Ranking minibinder variants against a bacterial HIT protein

The target is a bacterial histidine triad (HIT) protein: MDHSECIFCKIARGEIPCAKIYETQNILSFLDISPSAPGHALIIPKAHFPTVLEVDPALGPDLITAFGKVGRAVMAATGATGMNVMLNCNESAGQVVFHTHWHVIPRIEGDGLRLWPGGKYDSMQEMSALAEKIRALVA

The starting minibinder is: SLGPAEERRWNEGALLIYQLTLKDAQGQVARIEAKIAAIQKADGDGPKGKDRIRRLRAHRAPLLAYEASLQDGIADTKKALQ

Here is the predicted structure of the unmutated complex.
């Protein structure tokens, strides 16, 4: 993995043009060139972090601010009544470009996009045991 | 509105985005294909192997659709740059 070949780093450095919609010192947002819906935007840190797990926590306020500002603007511009803010972490979740990014996808009632089926645990004991196992691993 | 030089720069950037993204997606598909082949070799199509392969193929399907979309983008952008 050669960081000099990262598409999003090139966009952040201005080497590749983008349809920019929002920019701060640490954050860049632009339209996805292969959108799920018109107005589908990306939000990236300008610094290169391969996944969300490596992101500097100090970027938290900048990211939350960007979600709100970009989200409201995307909904207003497209007439969407809602949005998804989502991130894929690693290949198994569908991450293709390893410069962490959030999708802002405009949504409207009946647009045909389905997100997730639900499931259940076999018992409360099984759920509780998994919760304890996870809690013990949170560092 | 964009002038001819600015429009060309935009299309060159888009082409690069499509090509590099396609390369990454193709790499992921290749790794999925390798996992399927390894399971077939190790498990001889047993029930657990078949379930793992089914899940890998389900994960592969949207990547193949994405590759097709990226290839369409490459073709369209190359026409624009002629």
């Amino acid at each position: 993995m050669d960081h000099s070949e990262c598409i999003f780093c090139k966009i952040a450095r201005g080497e590749i043009p983008c349809a920019k919609i929002y920019e701060t010192q640490n954050i860049l947002s632009f339209l996805d060139i292969s959108p799920s819906a018109p107005g589908h935007a990306l939000i990236i840190p300008k610094a290169h972090f391969p996944t969300v797990l490596e992101v500097d926590p100090a970027l938290g306020p900048d990211l939350i601010t960007a979600f709100g500002k970009v989200g409201r603007a995307v909904m207003a511009a497209t007439g969407a009544t809602g949005m998804n803010v989502m991130l894929n972490c690693n290949e198994s979740a569908g991450q293709v470009v390893f410069h962490t990014h959030w999708h802002v996808i405009p949504r409207i009632e009946g647009d045909g996009l389905r997100l997730w089926p639900g499931g259940k645990y076999d018992s409360m004991q099984e759920m509780s045991a998994l919760a304890e196992k996870i809690r013990a691993l949170v560092a | 509105s964009l002038g001819p030089a600015e429009e060309r720069r935009w299309n060159e950037g888009a082409l690069l985005i499509y090509q590099l993204t396609l390369k990454d997606a193709q790499g992921q598909v290749a790794r999925i294909e390798a996992k399927i082949a390894a399971i077939q070799k190790a498990d001889g199509d047993g029930p657990k192997g078949k379930d793992r392969i089914r899940r890998l193929r389900a994960h592969r399907a949207p990547l193949l659709a994405y590759e097709a979309s990226l290839q369409d983008g490459i073709a369209d952008t190359k026409k624009a740059l002629q």

All structures and binding changes here are computed predictions, not measurements.

1. Would L20M+A25W be a gain or a loss for binding? A predicted loss against the starting design, our first reference. In the binder's first helix, L20 rests against target I7, while A25 only grazes target V96. The variant has no reliable pose, so its contacts are unknown, though tryptophan may be too bulky for the space beside V96.

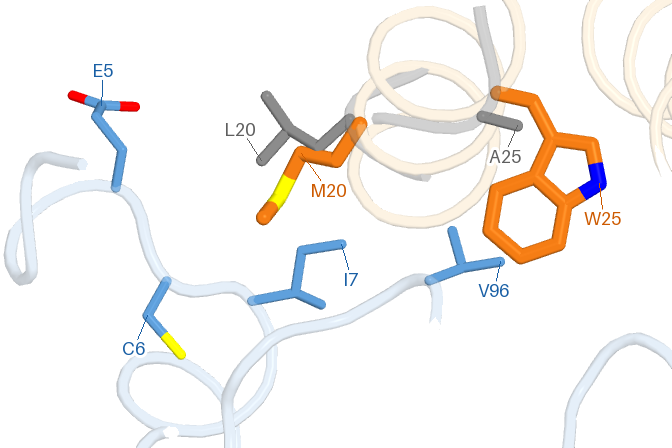
L20M+A25W laid onto the earlier design's pose, with old side chains gray, new ones orange, and target E5, C6, I7 and V96 blue. Each close-up shows one of several predicted models, with close polar atoms joined by dashes; a bond that most other predictions lack is treated as absent in the text.

2. Would you expect A25I+Q28Y to destabilise the complex? Yes, it is predicted to. In the reference, binder Q28 lies against target E91 and hydrogen-bonds to the backbone of target Q95. The variant cannot be placed with confidence, perhaps because both substitutions add bulk beside the same stretch of target.

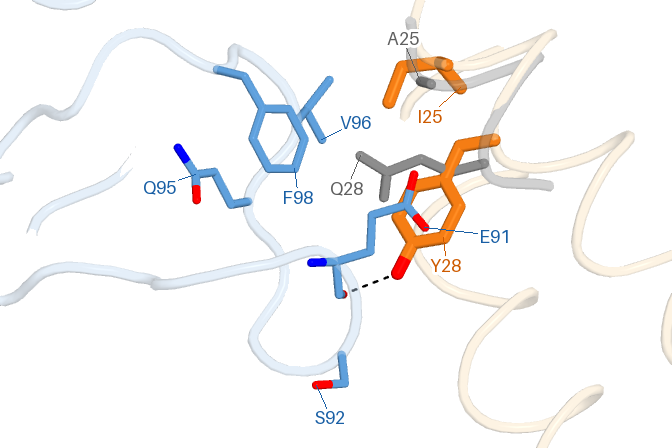
A25I+Q28Y near target E91, S92, Q95, V96 and F98.

3. Is R9K+G13Q+D24N a stronger binder than the reference, or a weaker one? Weaker, by prediction. The original residues make only glancing contacts: R9 with target P17, G13 with target I16 and P17, and D24 with target V96 and V97. No dependable pose emerges. Glutamine may crowd a spot that suits glycine, but the substitutions cannot be separated.

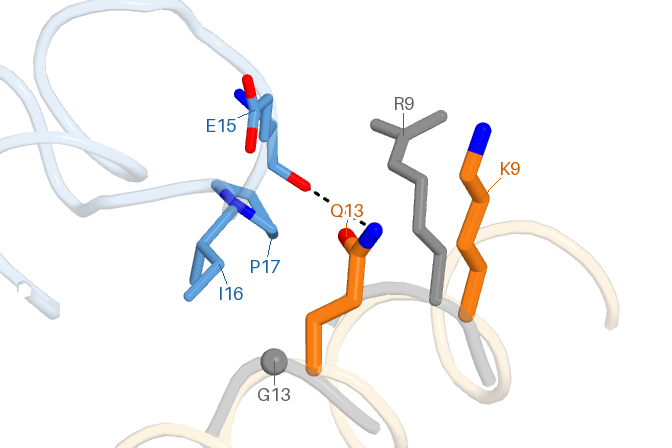
R9K and G13Q beside target E15, I16 and P17.

4. Does W10M+L20M mean a gain or a loss for binding? A predicted gain, and this design becomes the reference. Binder M10 covers target P17, C18 and A19 as tryptophan did, while M20 keeps target I7 and also reaches target K10. Flexible methionine may mould itself to these surfaces more easily, though either substitution could be responsible.

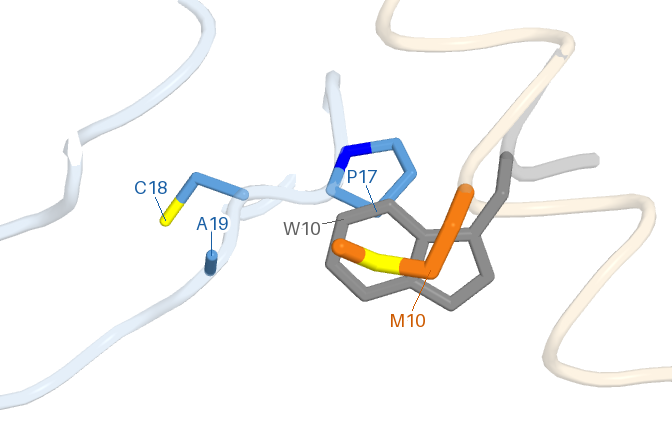
W10M with target P17, C18 and A19.

5. Would you expect Q28I to destabilise the complex? No, predicted stability stays about the same, and the reference stands. Isoleucine keeps the contact with target E91 and adds target V96, but cannot hydrogen-bond to the target's Q95 backbone. Binder Y18 also loses its hydrogen bond to the backbone of target I33. The extra nonpolar contact may offset these losses.

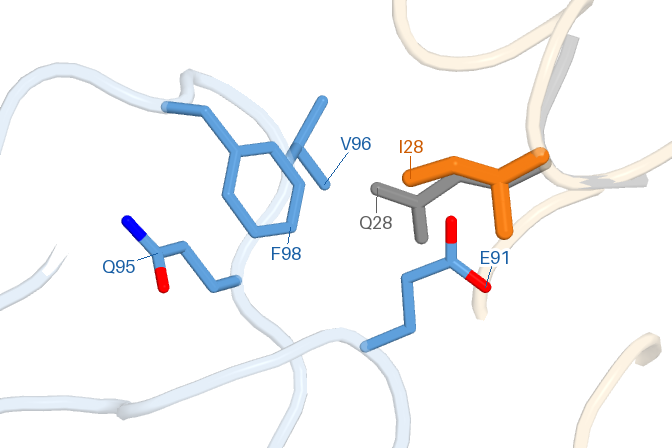
Q28I among target E91, Q95, V96 and F98.

6. Which better describes L16V+R31V+Y66A, a stronger binder or a weaker one? A far weaker one is predicted. In the reference, binder L16 meets target I16, R31 forms a salt bridge with target E91, and Y66, on the second helix, leans on target V96. The variant has no trustworthy pose. Shortening all three side chains and removing the charge plausibly strips away too much support.

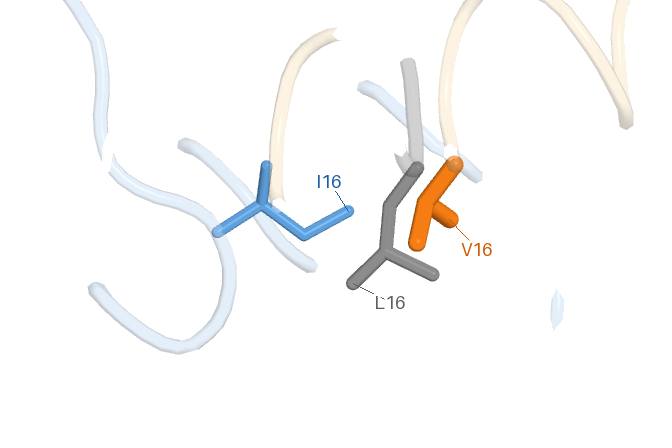
L16V next to target I16.

7. Would T21I be a gain or a loss for binding? A predicted gain, carried forward into the reference. Binder T21 only brushes target V96 and V97, whereas I21 settles against V97. Isoleucine replaces threonine's hydroxyl with a longer hydrocarbon branch, which probably suits this nonpolar loop better.

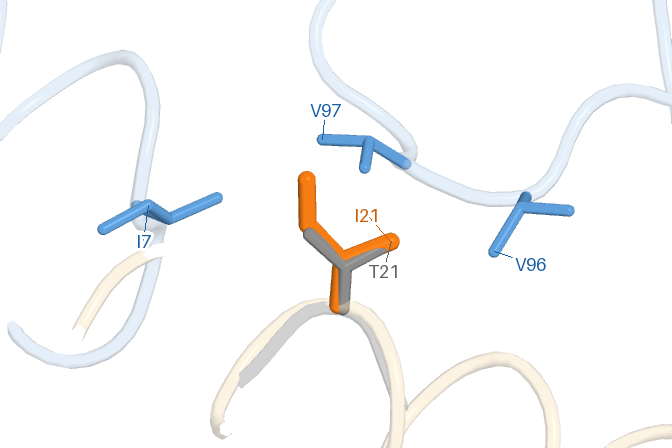
T21I with target I7, V96 and V97.

8. Should R9Y+G13V destabilise the complex? Yes, the modelled complex is less stable. Binder Y9 contacts target P17 as arginine did, and V13 now presses on P17 too. Meanwhile binder M10 loses P17, and binder I17 loses target I7 and I11. A side chain at position 13 may wedge its neighbours away from the target, although tyrosine could contribute.

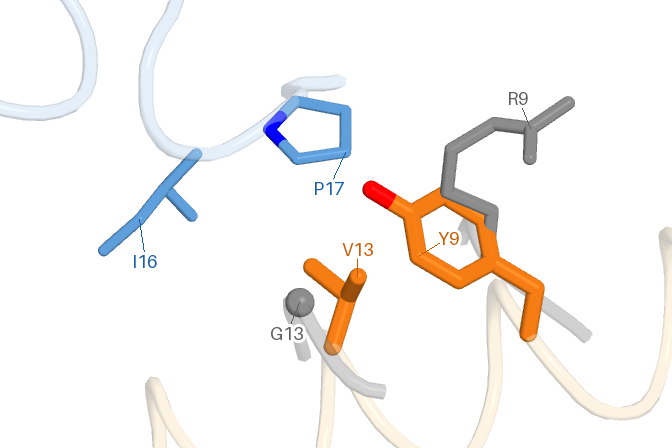
R9Y+G13V beside target I16 and P17.

9. Is A14V+Q28H a stronger binder than the reference, or a weaker one? Much weaker, in the prediction. Binder V14 sits against target I33, which alanine hardly reached. Binder H28 hydrogen-bonds to target E91 and the backbone of Q95 and V96, and extends glutamine's packing from E91 to V96 and F98. These richer contacts do not explain the drop.

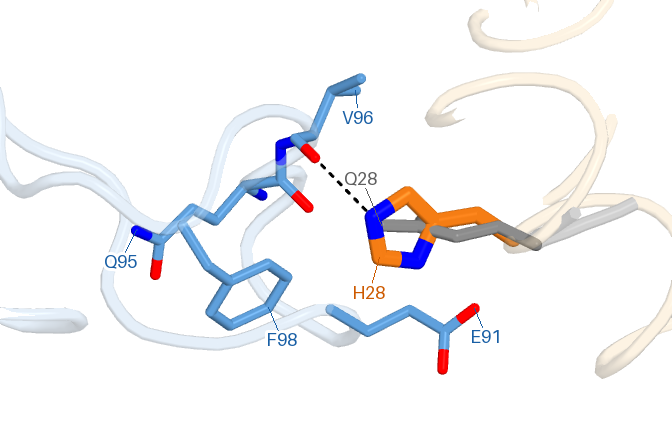
Q28H among target E91, Q95, V96 and F98.

10. Is G13S+H59I a gain or a loss for binding? A computed loss. Binder S13 gains a hydrogen bond to the backbone of target P17, and Q28 gains one to that of target V96, but M10 loses its P17 contact. On the binder's second helix, I59 still touches target S92 but gives up histidine's hydrogen bond to the target's E91 backbone. The new bonds apparently do not make up for what goes.

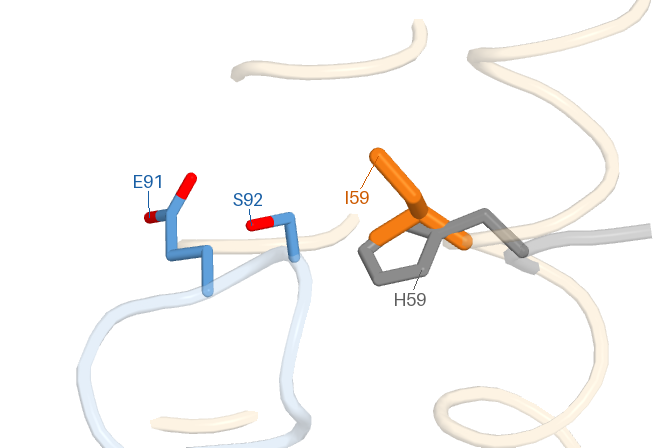
H59I with target E91 and S92.

11. Would you expect L16S+A25L to destabilise the complex? Yes, lower stability is predicted. Binder L25 rests on target V96 more fully than alanine did, but the small, polar S16 only skims target I7 and I16. Losing leucine's hydrophobic contact with target I16 is a plausible cost, and the bulk at position 25 may be another.

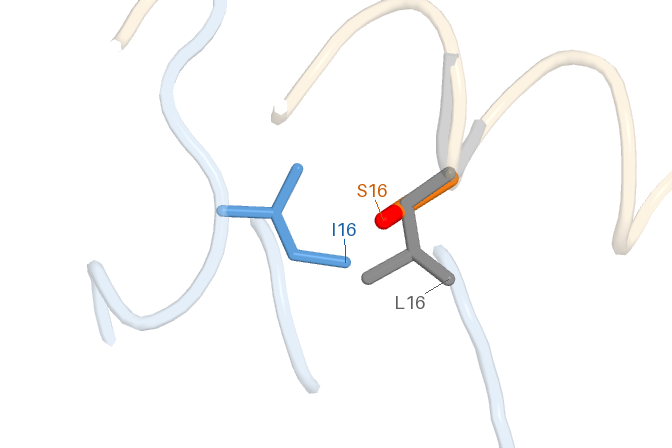
L16S next to target I16.

12. Does M10V+I21W+S69D make a stronger binder or a weaker one? A far weaker one, as modelled. In the reference, binder M10 lies along target P17 and C18, I21 meets target V97, and S69 just reaches target S34. Without a reliable pose, the cause stays open: valine has less reach, tryptophan may overfill its site, and aspartate brings a charge near the interface.

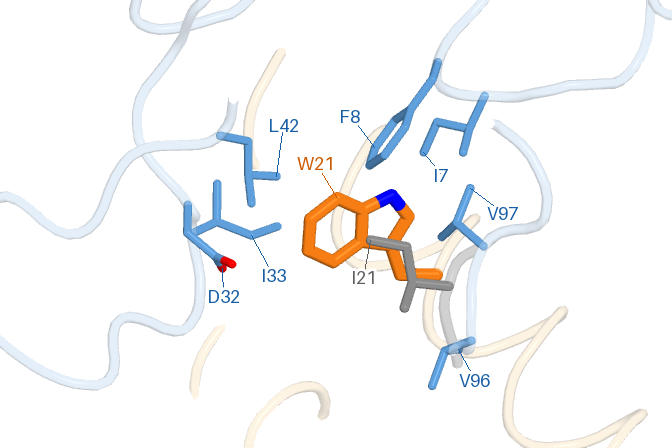
I21W amid target I7, F8, D32, I33, L42, V96 and V97.

13. Would Q28V be a gain or a loss for binding? Neither is predicted, so the reference keeps Q28. Valine retains the contact with target E91 but drops the hydrogen bond to the target's Q95 backbone. Together with Q28I, this suggests that the bond is dispensable.

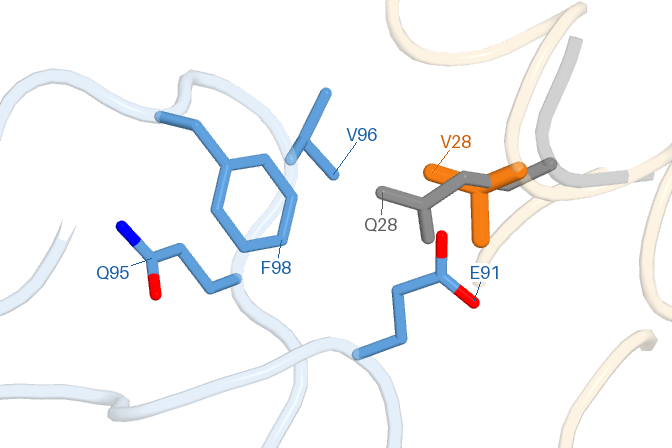
Q28V among target E91, Q95, V96 and F98.

14. Should L16I+I17T+R31K destabilise the complex? No, it is predicted to stabilise it, and this design becomes the reference. Binder I16 keeps leucine's contact with target I16, and K31 preserves the salt bridge to target E91. The smaller T17 holds target I7 and I33 while releasing target I11 and I16, and binder M20 picks up target E5. The helix may seat more comfortably, but no single substitution can take the credit.

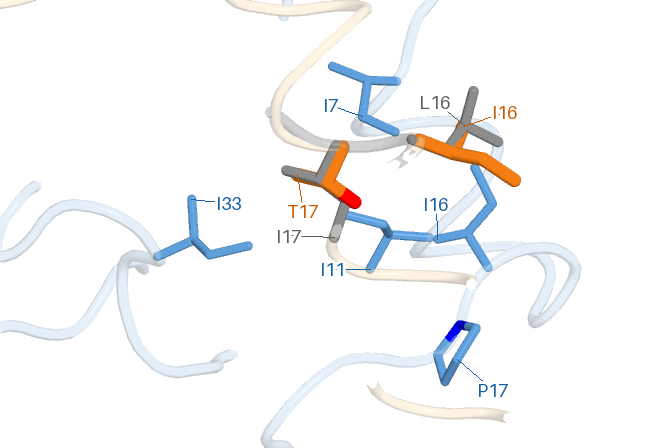
L16I and I17T with target I7, I11, I16, P17 and I33.

15. Is I21T+K31R a stronger binder than the reference, or a weaker one? It is predicted to be weaker. Arginine bridges to target E91 just as lysine does, but binder T21 trades isoleucine's firm contact with target V97 for faint ones with target I7, V96 and V97. Since T21I helps on its own in design 7, position 21 is the likelier cause.

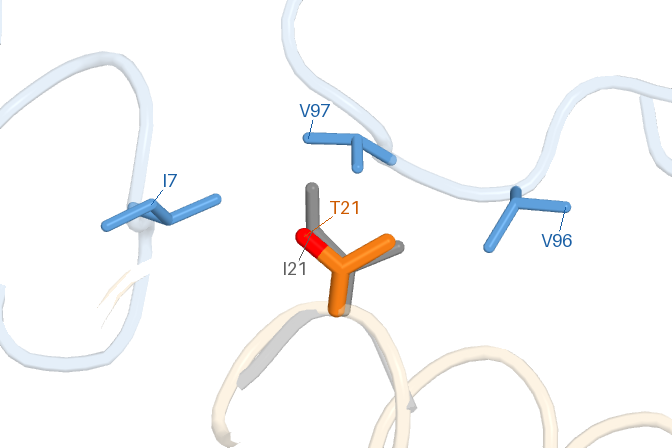
I21T with target I7, V96 and V97.

16. Would M10W+T17I be a gain or a loss for binding? A predicted loss. Both restored residues keep the reference's contacts, with binder W10 adding target A19 and binder I17 adding target I11 and I16. The contacts alone do not account for the result, but it agrees with designs 4 and 14, which include the opposite substitutions.

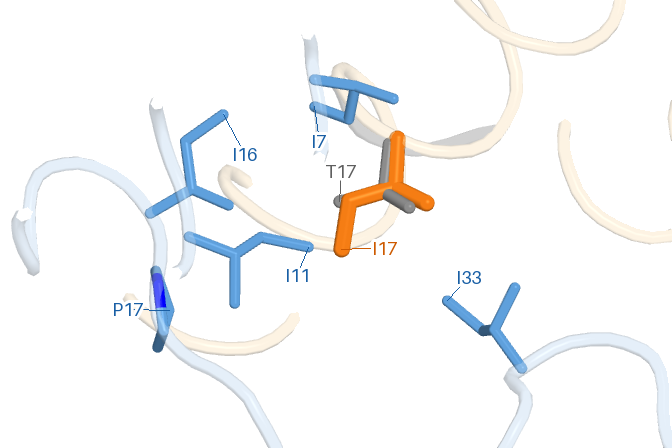
T17I with target I7, I11, I16, P17 and I33.

17. Would you expect A25K to destabilise the complex? Yes, and the predicted effect is large. Binder A25 lightly touches target V96, and with lysine there the binder cannot be placed reliably. A long, charged side chain probably fits poorly against this nonpolar loop. Crowding would also fit the losses in designs carrying tryptophan, isoleucine or leucine here.

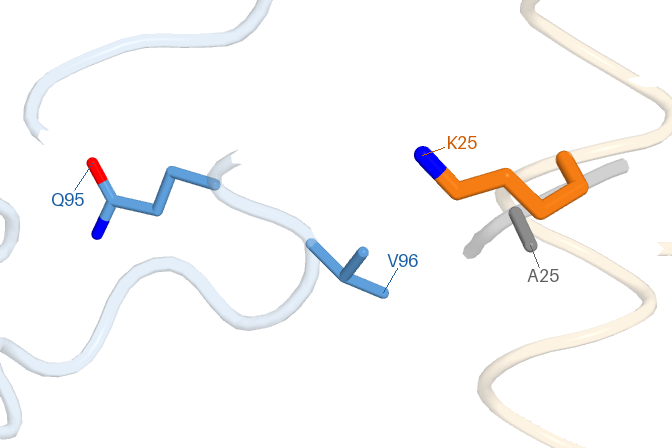
A25K beside target Q95 and V96.

The best overall is design 14, which carries W10M+L16I+I17T+L20M+T21I+R31K. It has a confidently modelled interface and ranks far above the start in predicted binding.

Its sequence is: SLGPAEERRMNEGALITYQMILKDAQGQVAKIEAKIAAIQKADGDGPKGKDRIRRLRAHRAPLLAYEASLQDGIADTKKALQ

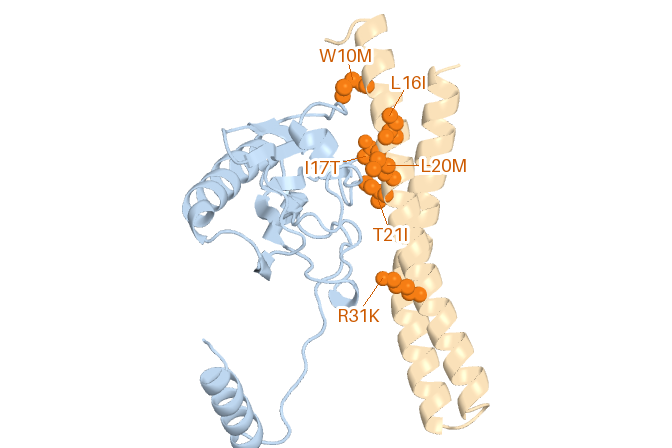
The whole final complex, with the target pale blue, the binder pale orange and side chains that differ from the start as orange spheres.

What does this target want from a binder? The predictions favor a largely nonpolar face of medium-sized side chains on the first helix. The clearest preference is isoleucine at binder position 21, against target V97. Others are supported only in combination: methionine at 10 on target P17 and C18, methionine at 20 on target E5, I7 and K10, isoleucine or leucine at 16 on target I16, and threonine at 17 on target I7 and I33.

Around that face, the favored designs keep a positive charge at binder position 31 for target E91. They also retain binder R9 on target P17, Y18 on target I33, H59 at target E91 and S92, and Y66 on target V96. Binder position 28 accepts glutamine, isoleucine or valine, while designs with an aromatic ring there fare worse, though each carries a second substitution.

The predictions also favor leaving binder G13 and A25 small, with lysine at 25 the clearest thing to avoid. Extra contacts alone are a poor guide, since several designs that add them are predicted to bind more weakly.